The target is an AP2-like integrase N-terminal domain-containing protein, possibly a single domain of it.

Target sequence (residues cited without a prefix): MINYGVSSKYSFGEWSHKVYGPFKTKEQAEKWLNTEECDFREREIMSKTAAIKLAGKKAVENAIEV

Starting antibody Fv (heavy chain H:, light chain L:, each numbered sequentially): VH: QVQLQQSGTELVMPGASVKMSCKASGYTFTYYIMHWVKQRPGQGLEWIGSIYPWNGKTSHNEKFKGKATLTVDESSSTAYMQLSSLTSEDSAVYFCSRPSTLIESTGYWGQGTSVTVSS VL: DIVLTQSPAILSVSPGERVSFSCRASQNIDQYLHWYQQRTNESPRLIIKYANQLLSGIPSRFSGSGSGTDFTLSINSVESEDIADYYCQQKDSRPFTFGGGTKLELK

In silico complex, binder last:
């Protein structure tokens, strides 16, 4: 139900992650997907648990509101 | 489980059009980009373009603008590619692909649709 | 367009041998280089992303290295199931281009 957007870039041997949300609806998630097209950044909608595992609890707690 | 099921073999005449399908299941169709790739014997692989199902926008290899039209039907979770003004150069196998993601390492490819343009 | 040159066109090896596939880019693509395996009559499958990140389910005998313009895919002990065509692909800039491929075959 509640999801987050994660935008990640791989460079210099490291991943960096930006976390957006939370999103309460599919439409909110799709709106976020529509805000940027960037071939070298991977963007994915995922659960809070998955976002924490990938980007860390602090990043999810400080998610960027959209 | 994720599957991409493509439509069957097409035998078509030069100058005609063909529309093939790629039905997705096992994931949220509108959250992930879909790529289309052409493979001719001896020519390797070519990226045709991509479609963003959440808004229907496309990005094409310039070589395929005007040749390939990419669309989606969200209600059926199906991506389509139409090829127009067919010539022998269009005889190939065409794949749809949903790439690997941050949380799912496996990328998925359809089984391919073979198009043969005959005289 | 970024040109990817794969060499050699054909690699003939015996089971258990180490093999390396070369991919050279016409310009710097950092690490935005991916490797695909395609067995006869199958769809391509991604085996390595970002030059050196092995995908889940791909045997650890596969590895990738390189950045910038020179990239290598290696299999440290070839098995019969590895017989396939191998393609590199760049996703640094559009259009996303593939190399011409290297065919791996058994002697």
């Amino acid at each position: 139900m509640i999801n987050y957007g994660v935008s990640s870039k791989y460079s210099f041997g490291e991943w960096s992650h930006k976390v957006y949300g939370p999103f309460k609806t599919k439409e909110q998630a799709e709106k976020w997907l529509n805000t940027e097209e960037c071939d070298f950044r991977e963007r994915e909608i995922m659960s809070k648990t998955a976002a924490i595992k990938l980007a860390g609890k602090k990043a999810v707690e400080n998610a960027i509101e959209v | 489980q994720v599957q991409l099921q493509q439509s069957g073999t097409e035998l078509v005449m030069p100058g005609a059009s063909v529309k093939m399908s790629c039905k997705a299941s096992g994931y949220t169709f509108t959250y992930y980009i879909m790529h289309w790739v052409k493979q001719r014997p001896g020519q390797g692989l070519e990226w045709i373009g991509s479609i963003y199902p959440w808004n229907g926008k496309t990005s094409h290899n310039e070589k395929f603008k005007g040749k390939a039209t990419l669309t989606v039907d969200e209600s059926s979770s199906t991506a389509y590619m139409q090829l127009s003004s067919l010539t022998s150069e269009d005889s190939a196998v065409y794949f749809c692909s949903r790439p690997s993601t941050l949380i799912e390492s496996t990328g998925y490819w359809g089984q391919g649709t073979s198009v043969t343009v005959s005289s | 367009d970024i040109v990817l040159t794969q060499s050699p066109a054909i690699l003939s090896v015996s089971p258990g041998e180490r093999v390396s596939f070369s991919c050279r880019a016409s310009q710097n693509i950092d690490q935005y280089l991916h490797w695909y395996q395609q067995r006869t009559n199958e769809s391509p499958r991604l085996i390595i992303k970002y030059a050196n990140q092995l995908l889940s389910g791909i045997p650890s005998r596969f590895s990738g290295s390189g950045s910038g313009t020179d990239f290598t895919l290696s299999i440290n002990s070839v098995e019969s199931e590895d017989i396939a065509d191998y393609y590199c692909q760049q996703k640094d800039s559009r259009p996303f281009t593939f190399g011409g491929g290297t065919k791996l075959e058994l002697k």

All structures and outcomes here are computed predictions, and none rests on a measured affinity.

## Round 1

H:Y31→G, in CDR-H1, is predicted to weaken binding greatly. The tyrosine rests against K26, A29, L33 and I45, and the glycine variant cannot be placed reliably on the target. Removing the ring probably leaves this largely nonpolar patch uncovered. The starting design remains the incumbent.

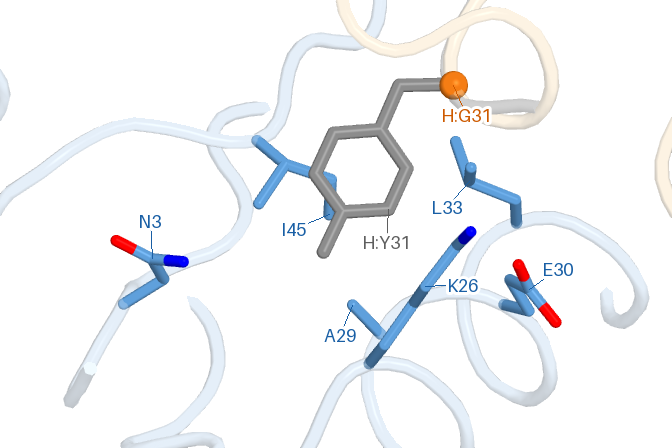
H:Y31→G near K26, A29, L33 and I45, with the variant superposed on the earlier pose; close-ups show old side chains in gray, new ones in orange and target residues in blue. The close-ups each come from a single predicted structure, whose polar contacts are dashed; the text counts only contacts that most of the models share.

## Round 2

H:T28→I in CDR-H1, with H:L102→V and H:I103→L in CDR-H3, is far inferior by the score and is dropped. H:T28 only grazes K26, but H:L102 lies against S8, W15, E42, E44 and L54, and H:I103 against E44 and M46. Both CDR-H3 residues hydrogen-bond to E44 through their backbones. The variant's placement is uncertain. Valine may be too short for the site around W15, although no change is isolated.

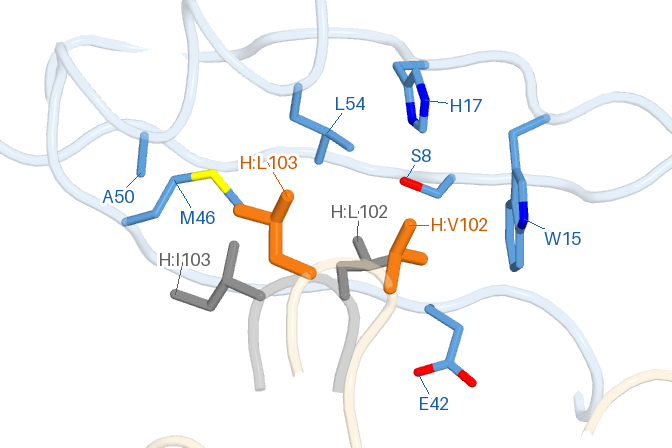
H:L102→V and H:I103→L near W15, E42, M46 and L54.

## Round 3

With L:F96→L, in CDR-L3, predicted affinity rises, and the variant becomes the incumbent. Neither side chain makes lasting contact with the target, so the contacts do not explain the gain.

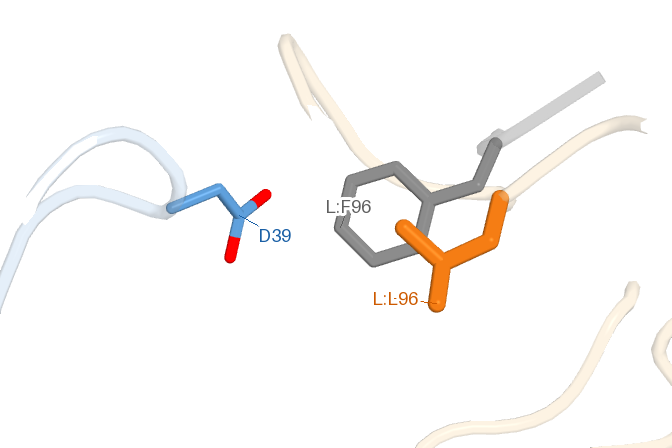
L:F96→L, with target D39.

## Round 4

H:T30→R, H:T101→A, L:Y50→S and L:D92→Q together are predicted to destabilize the complex severely and are not kept. Arginine loses the hydrogen bonds of H:T30 to K26 and E30. Alanine gives up the threonine's bond to E44, instead touching L33 and pairing backbones with I45. In CDR-L2, serine retains only W15, whereas the tyrosine also covers Y10 and hydrogen-bonds to E42. L:92 stays out of steady contact. The binder also moves, drawing H:Y31 from its patch toward E27, so several losses may contribute.

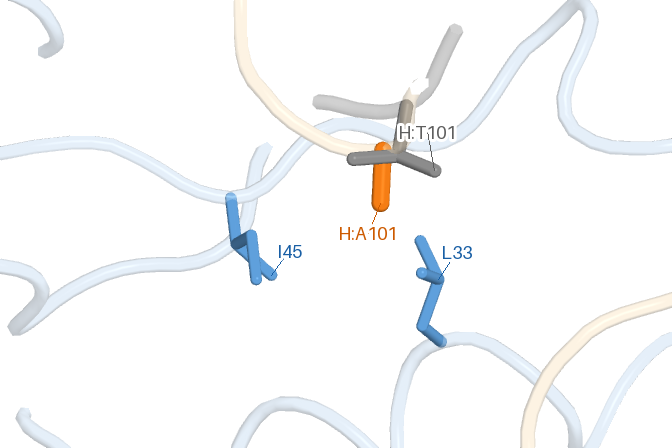
H:T101→A near L33 and I45, with the old binder superposed on the new pose.

## Round 5

Predicted affinity falls with H:N55→V, in CDR-H2, and the incumbent stands. Valine cannot reproduce the amide's hydrogen bond to N34 and meets K26 in a repositioned complex. H:W54 gains N3 and F23, and H:Y52 gains L33, but H:T30 loses its bond to E30 and H:Y31 leaves K26 and A29. In this background, the new packing apparently fails to repay the losses.

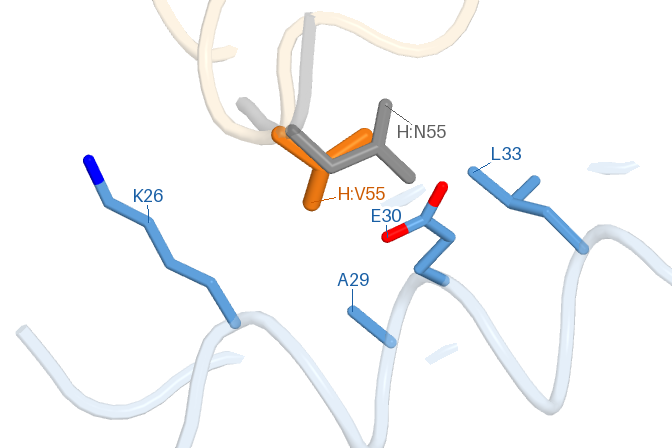
H:N55→V near K26, A29, E30 and L33, with the old binder superposed on the new pose.

## Round 6

H:I103→L, L:L54→S and L:D92→Y are jointly predicted to strengthen binding, and all are carried forward. H:L103 preserves the backbone bond to E44 and the contacts with E44 and M46, and additionally reaches A50. L:Y92 meets F40, where aspartate had no persistent partner. L:54 lies outside the interface before and after. Broader nonpolar contact is a plausible cause, but the credit cannot be divided.

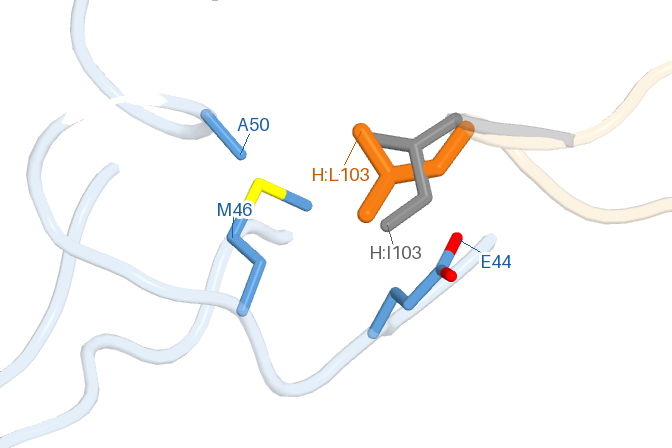
H:I103→L near E44, M46 and A50.

## Round 7

The combination of H:L102→P, H:L103→I and L:R94→Y is predicted to weaken binding sharply and is discarded. No dependable pose emerges. Proline lacks the backbone NH with which H:L102 can bond to E44, and tyrosine cannot replace the salt bridges from L:R94 to E37 and D39. Either loss could matter, while H:I103 simply restores the starting residue.

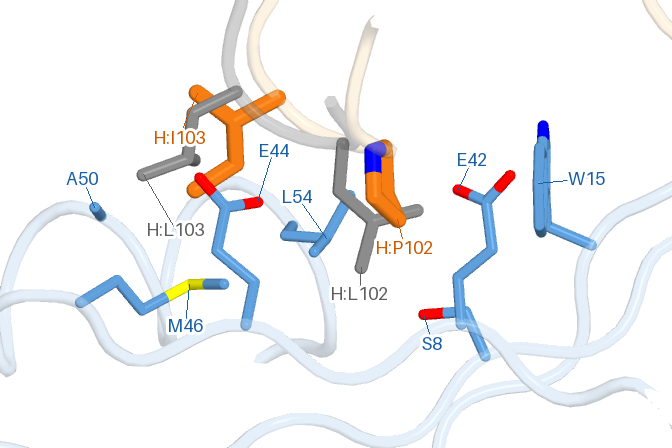
H:L102→P and H:L103→I near W15, E44, M46 and A50.

## Round 8

H:N55→V, now applied to the round 6 incumbent, is inferior by the score and is set aside. The N34 hydrogen bond disappears, and valine settles against K26 and A29 as the binder moves. H:Y52 gains L33 and a bond to the R43 backbone, and H:W54 reaches N3. As in round 5, the likely cost includes H:T30 releasing E30 and H:Y31 leaving K26 and A29.

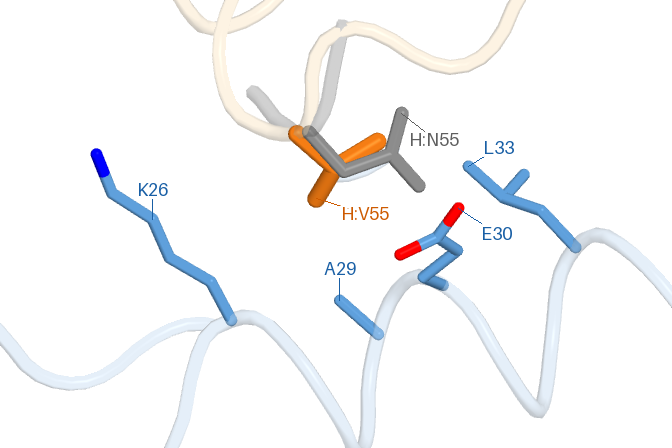
H:N55→V on the round 6 design, near K26, A29, E30 and L33, with the old binder superposed on the new pose.

## Round 9

Predicted affinity falls steeply with H:Y31→I, which is not retained. Tyrosine spans K26, A29, E30, L33 and I45, whereas isoleucine reaches only L33. H:T30 also loses its bond to E30, and H:W54 loses E30 and N34. In this arrangement, the large ring appears to support the neighboring contacts as well as its own.

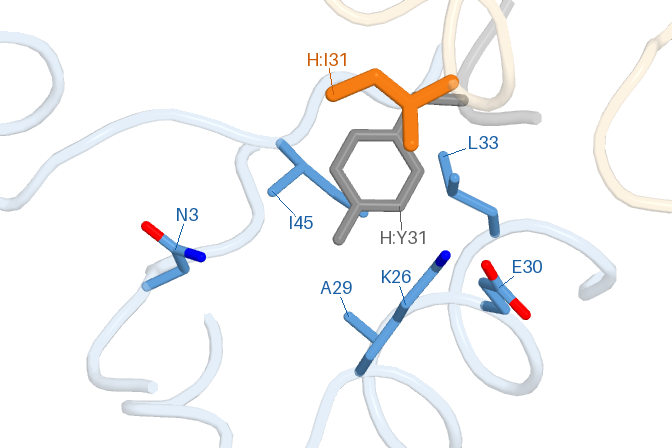
H:Y31→I near K26, A29, E30, L33 and I45.

## Round 10

H:Y31→I, H:I33→E, H:Y52→L and H:N55→V together are predicted to stabilize the complex, giving a new incumbent. The binder sits differently. H:I31 touches only I45, and H:V55 trades the N34 bond for contact with E30. H:L52 abandons the tyrosine's bond to E37 and brushes L33 and I45, while H:33 has no steady partner in either form. H:T30 releases E30, and H:Y32 releases E44.

H:W54, however, now reaches N3, F23 and T25, and also covers K26, A29 and I45, much of the patch formerly held by H:Y31. Smaller neighbors may let the tryptophan take over that surface. Two of these changes are unfavorable alone, so their value evidently depends on context.

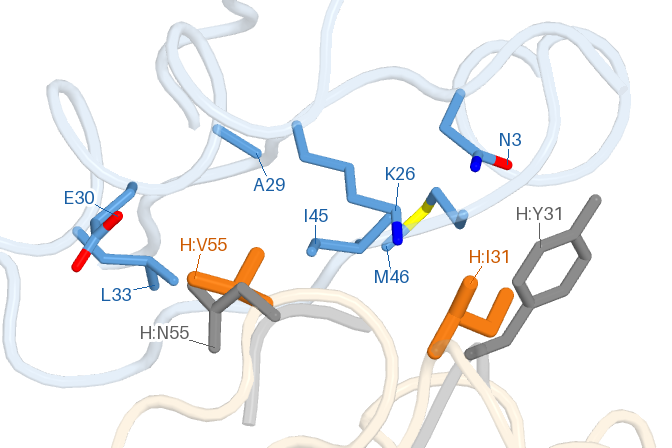
H:Y31→I and H:N55→V near K26, E30, L33 and I45, with the old binder superposed on the new pose.

## Round 11

H:T101→I, L:Y50→F and L:Y92→I yield a variant far inferior by the score, leaving the incumbent in place. H:101 goes from slight contact with E44 to a backbone bond with it. Phenylalanine keeps W15 and E42 but loses Y10 and, lacking a hydroxyl, the hydrogen bond to E42. L:I92 still touches R41 but forms neither of the tyrosine's hydrogen bonds to it. L:Y32 and L:Q53 also lose Y10, and L:K91 loses packing with E42, suggesting an interdependent light-chain network.

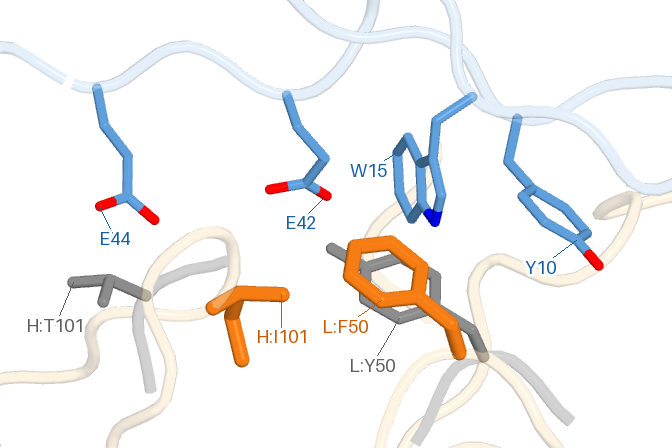
L:Y50→F and H:T101→I near Y10, W15, E42 and E44.

## Round 12

H:G107→D, in CDR-H3, leaves predicted affinity essentially unchanged and is not adopted. Neither residue engages the target consistently, which may explain why the added charge is tolerated.

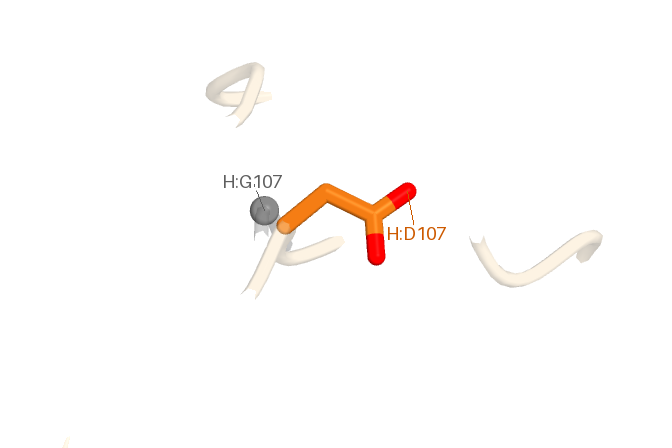
H:G107→D, with no target residue near enough to be drawn.

## Round 13

H:L52→M, H:S100→R, H:L103→F and L:Y50→V are predicted to destabilize the complex greatly, and the incumbent is retained. The variant has no reliable placement, so its contacts cannot be read. H:L52 and H:S100 are marginal contacts in the incumbent, but H:L103 fits against helical A50, K53 and L54, where phenylalanine may be too bulky. Valine at L:50 also removes the ring that spans Y10 and W15 and the hydroxyl that bonds to E42.

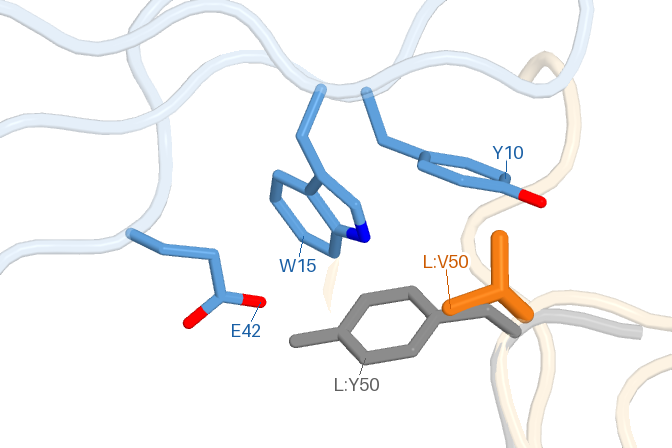
L:Y50→V near Y10, W15 and E42, with the variant superposed on the earlier pose.

## Round 14

Under H:W54→E, H:K57→Y and L:Q31→V, predicted affinity falls markedly, and none is kept. Glutamate merely skims N3 and K26, giving up the indole's broad coverage, which is probably the main cost. H:Y57 touches L33 and N34 but lacks the lysine's hydrogen bond to N34. L:V31 stays against Y10, although L:Y32, L:Y50 and L:Q53 lose interactions with that residue.

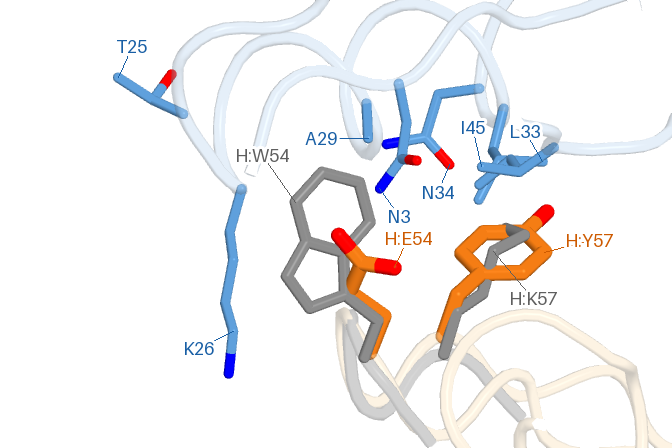
H:W54→E and H:K57→Y near N3, K26, L33, N34 and I45.

## Round 15

H:L52→I, H:V55→A, H:L102→K and L:Y92→G are predicted to weaken binding substantially and are rejected. H:I52 touches L33, and H:A55 preserves contact with E30. Lysine retains W15 and L54 and forms salt bridges with E42 and E44, but the backbone bond to E44 is lost. L:G92 loses R41 and only grazes F40, while L:Y32 loses packing with Y10 and R41. The new salt bridges, along with some gains at K26 and F40, apparently do not compensate.

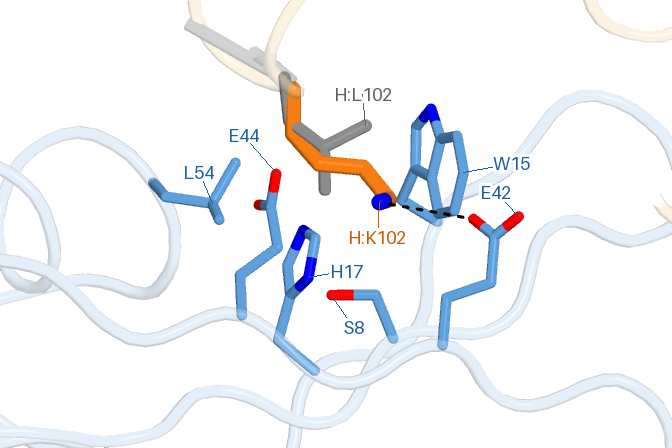
H:L102→K near W15, E42, E44 and L54.

## Round 16

With H:I31→S, L:Y32→G and L:Y92→K, the design is far inferior by the score, and the incumbent holds. Serine keeps only a faint contact with I45. Glycine removes a CDR-L1 ring that lies against Y10, R41 and E42 and hydrogen-bonds to the Y10 backbone. L:K92 loses R41, perhaps partly through like-charge repulsion, and just brushes F40. L:Y50 and L:Q53 also release Y10, again suggesting that these contacts support one another.

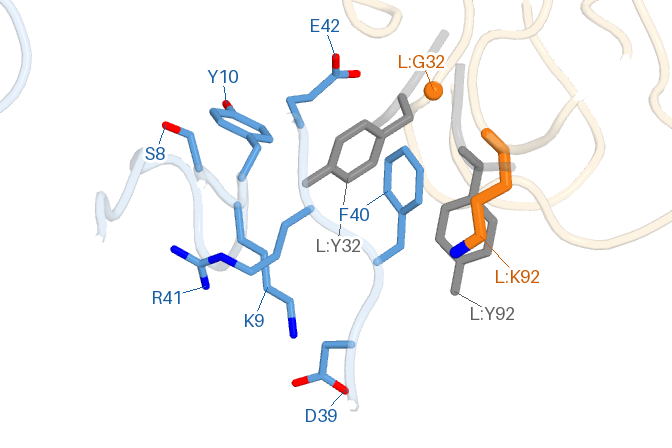
L:Y32→G and L:Y92→K near Y10, F40, R41 and E42.

## Final design and target preferences

The best design is that of round 10: VH: QVQLQQSGTELVMPGASVKMSCKASGYTFTIYEMHWVKQRPGQGLEWIGSILPWVGKTSHNEKFKGKATLTVDESSSTAYMQLSSLTSEDSAVYFCSRPSTLLESTGYWGQGTSVTVSS VL: DIVLTQSPAILSVSPGERVSFSCRASQNIDQYLHWYQQRTNESPRLIIKYANQSLSGIPSRFSGSGSGTDFTLSINSVESEDIADYYCQQKYSRPLTFGGGTKLELK

It carries H:Y31→I, H:I33→E, H:Y52→L, H:N55→V, H:I103→L, L:L54→S, L:D92→Y and L:F96→L. It is far superior to the start by the score, and its interface is modelled with confidence.

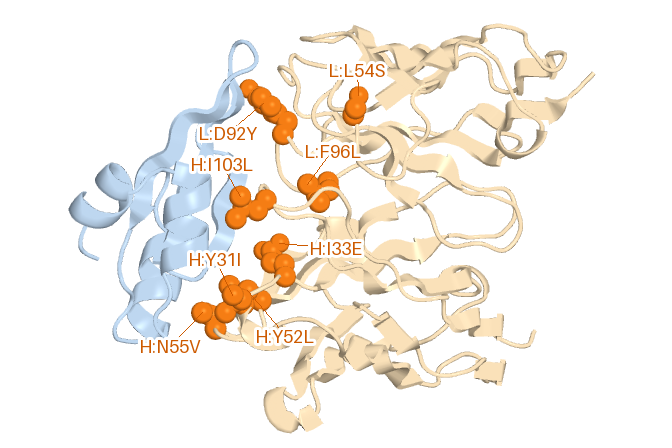
The whole final complex, with the target in pale blue, the binder in pale orange and side chains that differ from the start as orange spheres.

The predictions favor a large aromatic side chain over K26, A29 and I45, supplied first by H:Y31 and finally by H:W54, which extends to N3, F23 and T25. In the latter arrangement, H:I31 meets I45, H:V55 meets E30, and H:K57 lies along L33 and bonds to N34. CDR-H3 is best served by leucines: H:L102 against W15 and L54 with a backbone bond to E44, and H:L103 against A50, K53 and L54.

On the light chain, the predictions favor tyrosines at L:32, L:50 and L:92, which combine packing with hydrogen bonds across Y10, W15, R41 and E42. L:Q31 and L:Q53 add contact with Y10, and L:K91 forms a salt bridge with E42.

They disfavor shrinking H:31 or removing the H:55 amide in isolation. Variants that replace H:W54, H:L102 or these tyrosines all fare poorly, even with new salt bridges, so such replacements are best avoided, although each was tested only alongside other changes.